The target is a peroxiredoxin from Bacteroidota, a member of a family of peroxide-reducing enzymes. The site is a largely hydrophobic helical surface bordered by loops, and the binder is a 71-residue minibinder.

Target sequence: MKLSLYQQAPDFSTTDVYGASINLKNLRGKKVYLAFERNAGCPVCNLRMHTLLKQAEHFKKNNITVLMVYESSTEKMKEYLGRNDYPFHFIADPENALYQAYYIEQSLGKALRSLFNGIVSKVTQGKRLFKKPMKQDGHASTIPSEFVIGEDGKLANIHYGRYIGDHLPIDAIL

Starting binder: QHFDEEILRALARILKESGSSDPKTIRRVAAFIYLVGGGDFEERVDKFLKILAKEGLNPDHFEAVFKEPKQ

Co-folded model of the target and the binder:
Amino acid sequence: MKLSLYQQAPDFSTTDVYGASINLKNLRGKKVYLAFERNAGCPVCNLRMHTLLKQAEHFKKNNITVLMVYESSTEKMKEYLGRNDYPFHFIADPENALYQAYYIEQSLGKALRSLFNGIVSKVTQGKRLFKKPMKQDGHASTIPSEFVIGEDGKLANIHYGRYIGDHLPIDAIL
Amino acid sequence: QHFDEEILRALARILKESGSSDPKTIRRVAAFIYLVGGGDFEERVDKFLKILAKEGLNPDHFEAVFKEPKQ
């Protein structure tokens, strides 16, 4: 069952791609932006990551911790990211444990809706932003979703994507 | 893999129903075939062109669009 506003965010403890410990309970007192993407080779996900990266100073100023979850293995994530030059935590979840805990959808119908929502522009821009060619290794119909977790650990904003490329505006995260 | 073929058949149906000669629709379908992942892009395109032929559509109309131009 999809998550609801103001409930406690499902807890987790993991290690990010570069070895940093992530424990959601230890992030109390900070706002957390938690994004579930597709795989590291998805151009629309790459476009989103770079859009968020342009806002990194705003996230820092607002004391927001950014957690980006991908379906790809740790090895694929390192290939995608290269050196650890990003002010975000990147979490590899190839077994989809976090995806299941947050009820992230796989939907052919919602994926196909992407056809009518700027897909050519988003794919073109996302492809240009890759440092090197990336093969896709996730599920075809995973629909990205985003969560803002308040300082108290409760869900302050929830966006289950209606299609691939349907993301919260930055103002809704800040 | 399994989802790739189902998705490709759905795309072929959409293209057939929405007017297969519309350049904007063709570009959207090509972008989506790239987006869905799984396997090699050229293999997905080849499979899609075969599906289009089985649906009675002329795949030659789509080949140039599926060669995505660089910036």
């Amino acid at each position: 069952m999809k998550l609801s506003l103001y409930q406690q965010a499902p807890d987790f403890s993991t290690t990010d791609v570069y070895g940093a410990s992530i424990n959601l309970k230890n992030l109390r007192g900070k706002k957390v932006y938690l994004a579930f993407e597709r795989n590291a080779g998805c151009p629309v996900c790459n476009l989103r990551m770079h859009t968020l990266l342009k806002q990194a100073e705003h996230f820092k100023k607002n004391n927001i911790t950014v957690l980006m979850v991908y379906e790809s293995s740790t090895e694929k994530m390192k290939e995608y990211l290269g050196r650890n030059d990003y002010p975000f935590h990147f979490i590899a979840d190839p077994e989809n444990a976090l995806y299941q805990a947050y009820y992230i959808e796989q939907s052919l119908g919602k994926a196909l809706r992407s056809l009518f929502n700027g897909i050519v522009s988003k794919v073109t821009q996302g492809k240009r932003l890759f440092k090197k060619p990336m093969k896709q290794d996730g599920h075809a119909s995973t629909i990205p979703s985003e969560f803002v977790i308040g300082e108290d650990g409760k869900l302050a904003n929830i966006h289950y994507g209606r299609y691939i490329g349907d993301h919260l505006p930055i103002d809704a995260i800040l | 893999q399994h989802f790739d073929e189902e998705i490709l058949r759905a795309l072929a149906r959409i293209l057939k129903e929405s007017g297969s000669s519309d350049p904007k629709t063709i570009r959207r379908v090509a972008a989506f075939i790239y987006l869905v992942g799984g396997g090699d892009f050229e293999e997905r395109v080849d499979k899609f062109l075969k599906i289009l032929a089985k649906e009675g559509l002329n795949p030659d109309h789509f080949e140039a669009v599926f060669k995505e131009p660089k910036q």

All structures and binding effects here are computed estimates, untested by experiment. Each candidate is built on the baseline, the best design so far. Replacements are always in the binder, and the residues they contact belong to the target.

Binder Gly37, in helix 2, grazes Gln136, while loop Gly39 and helix 4 Ala64 lack steady contacts. Does Gly37Ala + Gly39Ala + Ala64Arg improve, impair or maintain binding?

Prediction: Likely improves, and this becomes the baseline. Ala39 packs against Pro133, Met134 and Lys135 and forms a backbone-to-backbone hydrogen bond with Met134. Ala37 and Arg64 add no contacts, and binder Tyr34 loses its backbone hydrogen bond to Gln136. The new loop contact plausibly helps, though no replacement is tested alone.

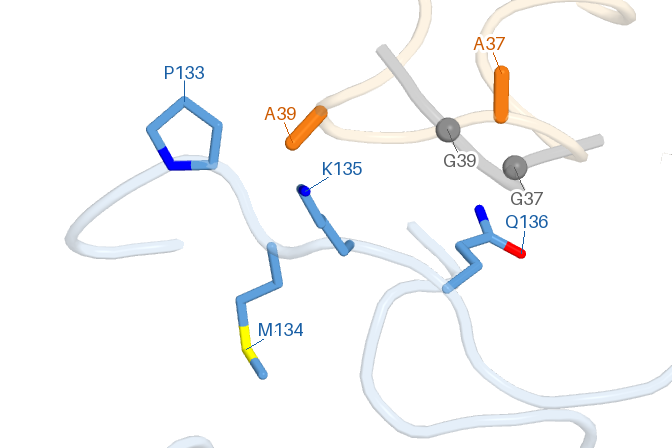
Gly37Ala and Gly39Ala beside target Pro133 to Gln136, with old residues gray, new ones orange and the target blue. The close-ups each come from a single predicted structure, whose polar contacts are dashed; the text follows the consensus of the predictions, so the two can differ.

Leu11 in helix 1 touches Leu115, Phe32 in helix 2 covers Ala111, Leu112, Leu115 and Ile119, and Ala39 holds the target loop. Does Leu11Lys + Phe32Ile + Ala39Gln reduce affinity?

Prediction: Yes, it seems to fall sharply. No reliable binding arrangement emerges. Adding charge and removing an aromatic ring could both undermine the hydrophobic patch.

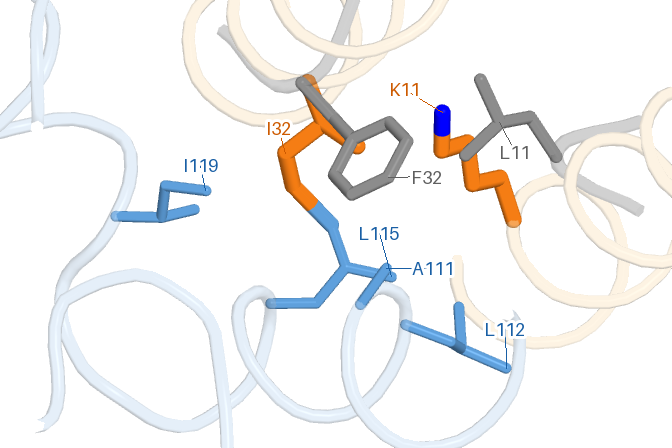
Phe32Ile and Leu11Lys near target Ala111, Leu112, Leu115 and Ile119.

In helix 2, Ala31 meets Ile119, Val120 and Val123, and Leu35 meets Pro43, Val44, Val123 and Ile164. Phe3 has no steady partner, and Asp40 brushes Lys135. Is Phe3Asn + Ala31Ile + Leu35Tyr + Asp40Arg affinity-enhancing, affinity-reducing or neutral?

Prediction: Affinity-reducing. Ile31 keeps its partners. Tyr35 hydrogen-bonds to Lys127 but leaves Val44 and Ile164, suggesting that its ring fits poorly there. Binder Phe32 and Tyr34 also shed contacts, while the N-terminus gains some.

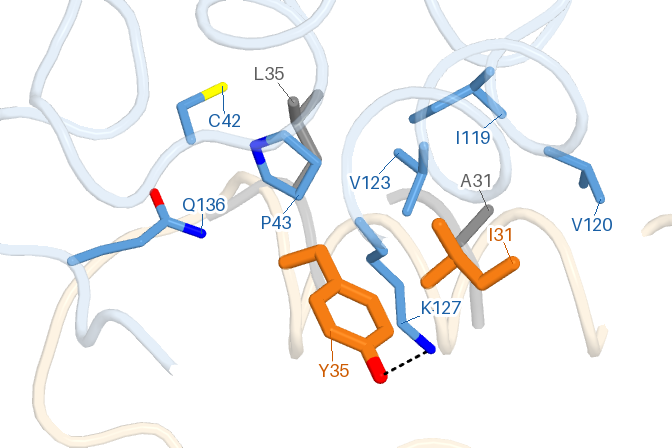
Leu35Tyr and Ala31Ile with target Pro43, Ile119, Val123 and Lys127.

Glu6 in helix 1 rests on Leu108, Leu11 on Leu115, and Ala39 on Pro133 to Lys135. Would you expect Glu6Gln + Leu11Ile + Ala39Lys to loosen the binder's hold?

Prediction: Yes, considerably. Gln6 loses Leu108, Ile11 shifts to Leu112, and Lys39 retains only Lys135. Losing the Met134 hydrogen bond and pairing like charges may both contribute.

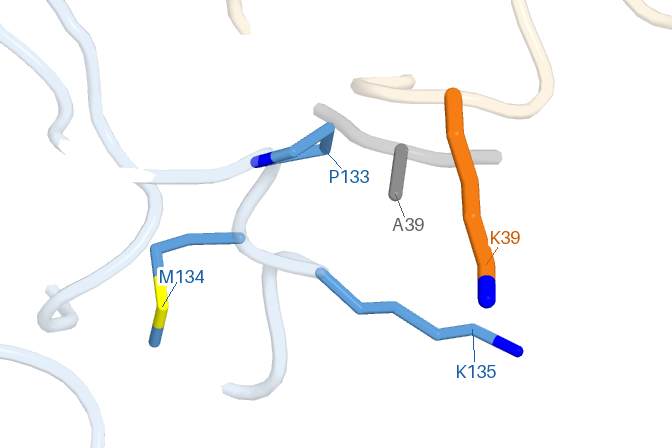
Ala39Lys beside target Pro133, Met134 and Lys135.

Glu6 contacts Leu108, Ala31 and Leu35 share Val123, and Asp40 barely reaches Lys135. Would Glu6Asp + Ala31Glu + Leu35Phe + Asp40Asn bind better or worse than the baseline?

Prediction: Much worse. The complex cannot be modelled with confidence. A carboxylate at position 31 would face hydrocarbon side chains, a plausible penalty.

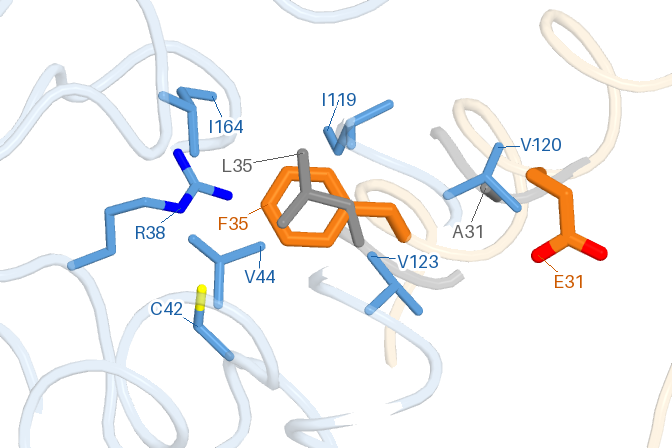
Leu35Phe and Ala31Glu near target Val44, Ile119, Val120 and Val123.

Ile14 skims Leu112 and Leu115, Val36 packs against Ala140, and Ala37 grazes Gln136. What does Ile14Leu + Val36Pro + Ala37Glu do to binding?

Prediction: Likely impairs it severely. The binder's placement becomes uncertain. Proline lacks a backbone amide hydrogen and may distort the end of helix 2.

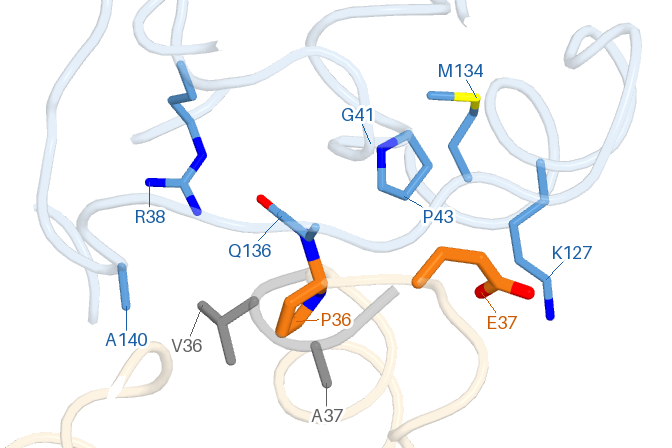
Val36Pro and Ala37Glu near target Gln136 and Ala140.

Arg27 and Ala37 lightly touch Val120 and Gln136, respectively, while Phe32 fills the patch around Leu115. Does Arg27Tyr + Phe32Trp + Ala37Leu lower affinity?

Prediction: Yes, it appears to drop steeply. Tyr27 and Leu37 remain peripheral. Trp32 keeps the patch and hydrogen-bonds to the Ala111 backbone, but binder Glu6, Arg28 and Ala39 each lose a contact. The larger ring may displace the binder.

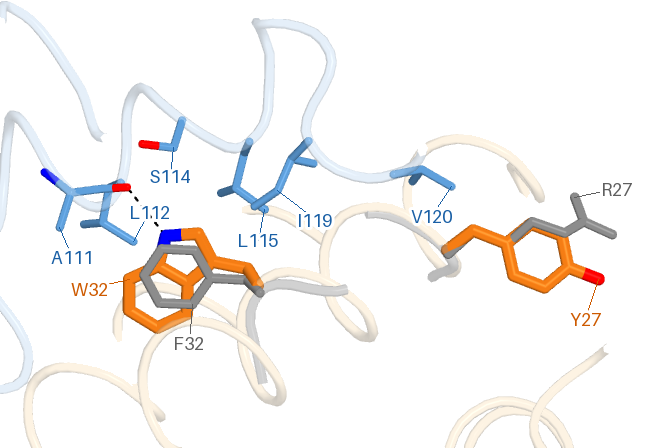
Phe32Trp and Arg27Tyr with target Ala111, Leu115, Ile119 and Val120.

Glu6 touches Leu108 and Ala10 grazes Leu112. Arg28 in helix 2 lies along Leu115, Phe116 and Ile119, hydrogen-bonding to the Leu115 backbone. How would you classify Glu6Arg + Ala10Val + Arg28Phe?

Prediction: Strongly affinity-reducing. Val10 gains packing on Leu112, but Arg6 loses Leu108 and Phe28 reaches only Val120. Arginine's long, flexible chain may follow this surface better than a ring.

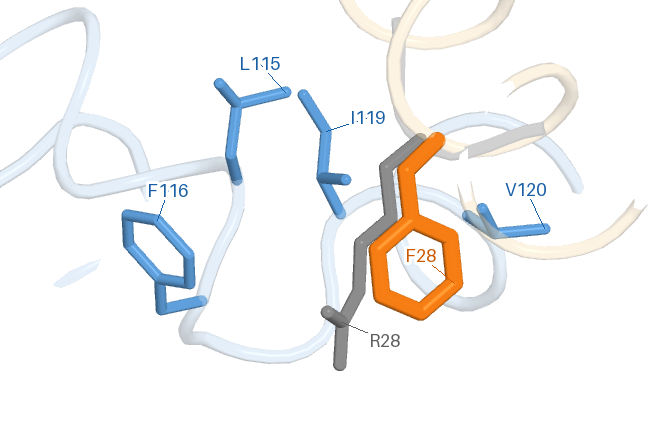
Arg28Phe beside target Leu115, Phe116, Ile119 and Val120.

Glu6 leans on Leu108, Phe32 sits in the Leu115 patch, and Asp40 brushes Lys135. Should Glu6Asn + Phe32Tyr + Asp40Ser weaken the hold?

Prediction: Yes, greatly. Tyr32 and Ser40 keep the old contacts, but Asn6 loses Leu108 and binder Val36 loses Ala140. Burying tyrosine's hydroxyl could be costly, though the contacts do not establish that.

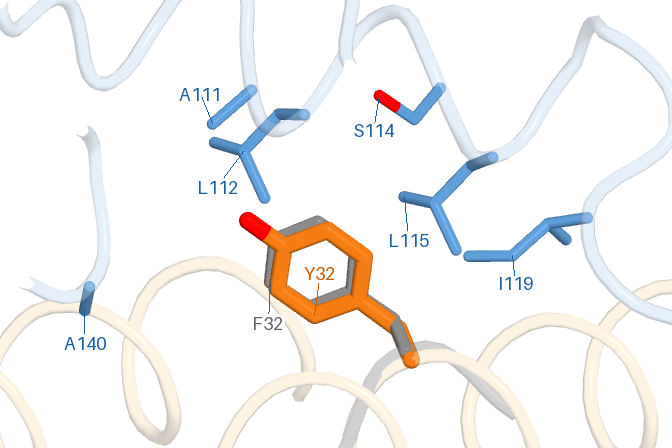
Phe32Tyr among target Ala111, Leu112, Leu115 and Ile119.

Along helix 2, Phe32 covers the Leu115 patch, Leu35 reaches Val44 and Ile164, and Val36 meets Ala140. How would Phe32Trp + Leu35Val + Val36Phe bind relative to the baseline?

Prediction: Far worse. Trp32 again bonds to Ala111 while binder Glu6 loses Leu108. Phe36 keeps Ala140, but Val35 packs only against Ile119, probably being too short to reach further.

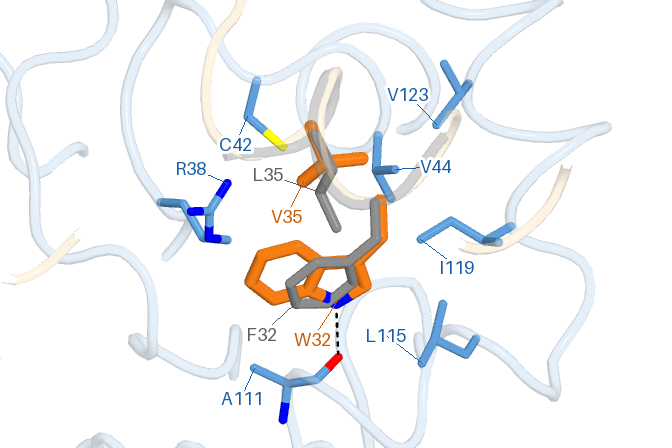
Leu35Val and Phe32Trp with target Val44, Ala111, Leu115 and Ile119.

Phe3 lacks a steady partner, Glu6 touches Leu108, Ile7 skims Leu108 and Ala140, and Ala31 nestles against Ile119, Val120 and Val123. Does Phe3Met + Glu6Met + Ile7Tyr + Ala31Leu help or harm binding?

Prediction: Likely harms it. Tyr7 packs against Leu108 as Met6 recedes, and Leu31 retains only Val120. Leucine may fit this close approach between helices less well than alanine.

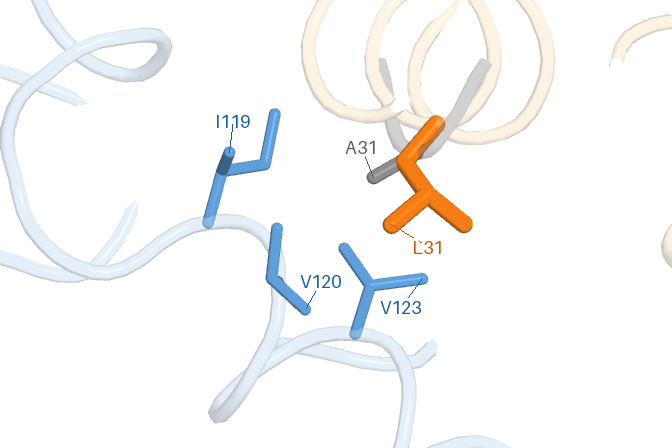
Ala31Leu facing target Ile119, Val120 and Val123.

Phe3 makes no lasting contact, Arg27 grazes Val120, and Ala39 lies against Pro133 to Lys135. Does Phe3Trp + Arg27Pro + Ala39Glu cost affinity?

Prediction: Yes, it seems to decrease. Trp3 gains Ala140 and Pro27 still grazes Val120. Glu39 hydrogen-bonds to the Lys135 backbone but gives up Pro133 and the Met134 bond, hinting that a longer side chain unsettles the loop pairing.

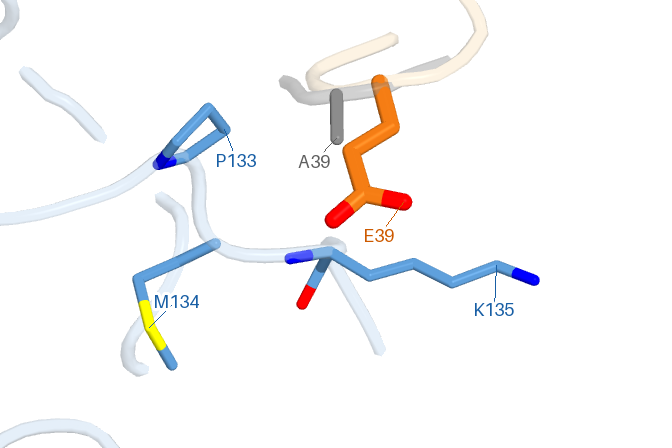
Ala39Glu alongside target Pro133, Met134 and Lys135.

Phe3 has no steady contact, Ile14 borders the Leu115 patch that Phe32 fills, and Leu35 reaches Val44 and Ile164. Does Phe3Arg + Ile14Met + Phe32Ile + Leu35Phe count as enhancing, reducing or neutral?

Prediction: Markedly affinity-reducing. Modelling yields no dependable complex. Reshaping two central hydrophobic side chains together probably spoils the fit.

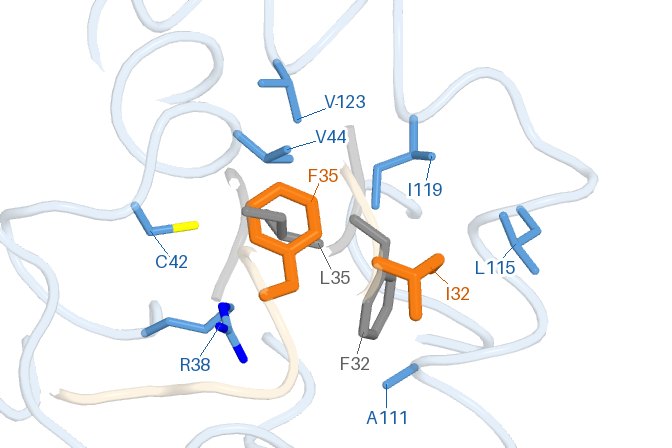
Leu35Phe and Phe32Ile near target Val44, Leu115, Ile119 and Val123.

Ala31 touches Ile119, Val120 and Val123, Val36 touches Ala140, Ala37 skims Gln136, and Ala39 pairs with Met134. Would Ala31Pro + Val36Ile + Ala37Trp + Ala39Glu loosen the grip?

Prediction: Yes, it loosens. Ile36 and Trp37 add nothing, Pro31 loses Ile119, and Glu39 keeps only Pro133. Helix strain and the lost loop pairing are both plausible causes.

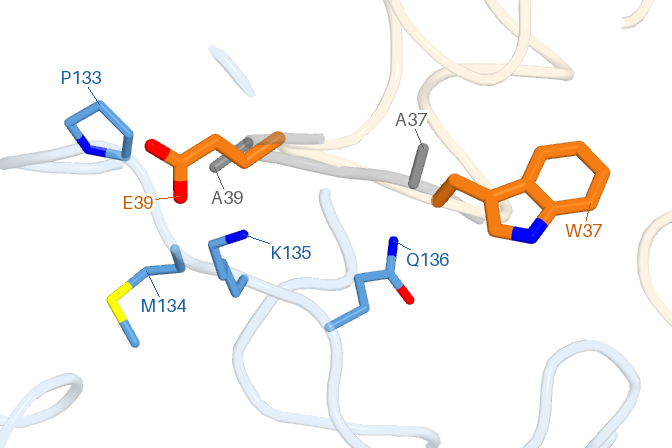
Ala39Glu and Ala37Trp beside target Pro133 to Gln136.

Leu11 and Arg28 share Leu115, Tyr34 rests on Pro43, Val123 and Lys127, and Leu35 reaches Val44 and Ile164. Would Leu11Asn + Arg28Phe + Tyr34His + Leu35Ile bind better or worse?

Prediction: Much worse. No convincing docked structure is found. Polar replacements at 11 and 34 may weaken hydrophobic packing, but the four effects cannot be separated.

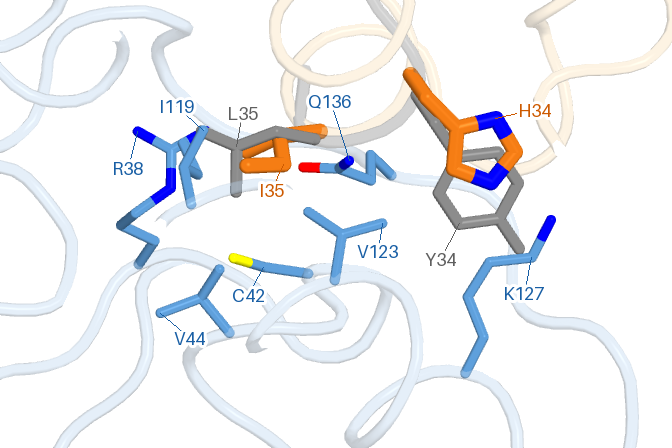
Leu35Ile and Tyr34His near target Val44, Val123 and Lys127.

Gln1, Ser20 and Phe66 lack steady contacts, while Leu35 packs against Pro43, Val44, Val123 and Ile164 and bonds through its backbone to Gln136. What effect does Gln1Gly + Ser20Pro + Leu35Met + Phe66Ala have on binding?

Prediction: Likely improves it, giving a new baseline. Met35 keeps Val44, Ile164 and the Gln136 bond, trades Pro43 and Val123 for Ile119, and adds a backbone hydrogen bond to target Arg38. Binder Arg28 loses its bond to Leu115. Flexible, unbranched methionine may settle more easily here, although the other replacements, still without steady contacts, could act through the fold.

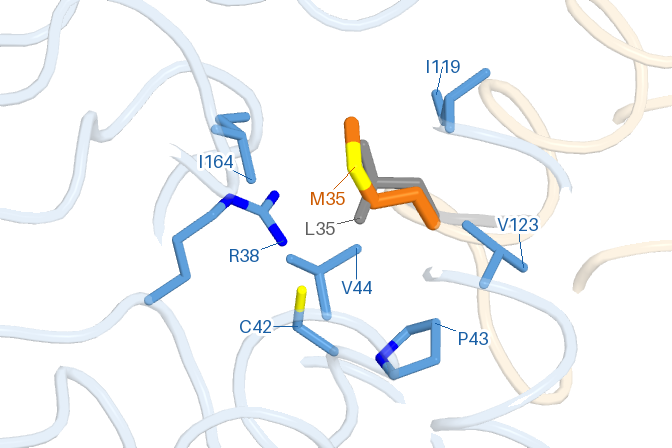
Leu35Met among target Arg38, Val44, Ile119 and Ile164.

This candidate is the best overall and is predicted to bind far better than the start. It carries Gln1Gly + Ser20Pro + Leu35Met + Gly37Ala + Gly39Ala + Ala64Arg + Phe66Ala. Its confidently modelled interface also includes a salt bridge from binder Asp40 to Lys135.

Final binder: GHFDEEILRALARILKESGPSDPKTIRRVAAFIYMVAGADFEERVDKFLKILAKEGLNPDHFERVAKEPKQ

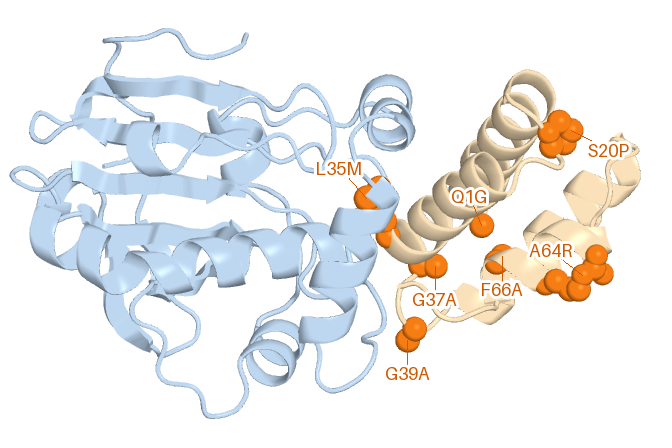
The final complex, with the target pale blue, the binder pale orange and changed side chains as orange spheres.

For this target, the predictions favor a closely fitted hydrophobic face on helix 2: small Ala31 against Ile119, Val120 and Val123, Phe32 in the Leu115 patch, Tyr34 over Pro43, flexible Met35 reaching Val44 and Ile164, and Val36 on Ala140. Arg28 lies along Leu115 and Ile119, while Glu6, Ile7, Leu11 and Ile14 of helix 1 cover Leu108, Leu112 and Leu115. In the binder's loop, alanine at 39 allows backbone pairing with Met134.

The predictions disfavor larger residues at 31, substitutes for Phe32, rings or beta-branched side chains at 35, long polar side chains at 39, polar residues at 11, and proline in helix 2. Because every candidate combines replacements, these preferences are inferences from patterns.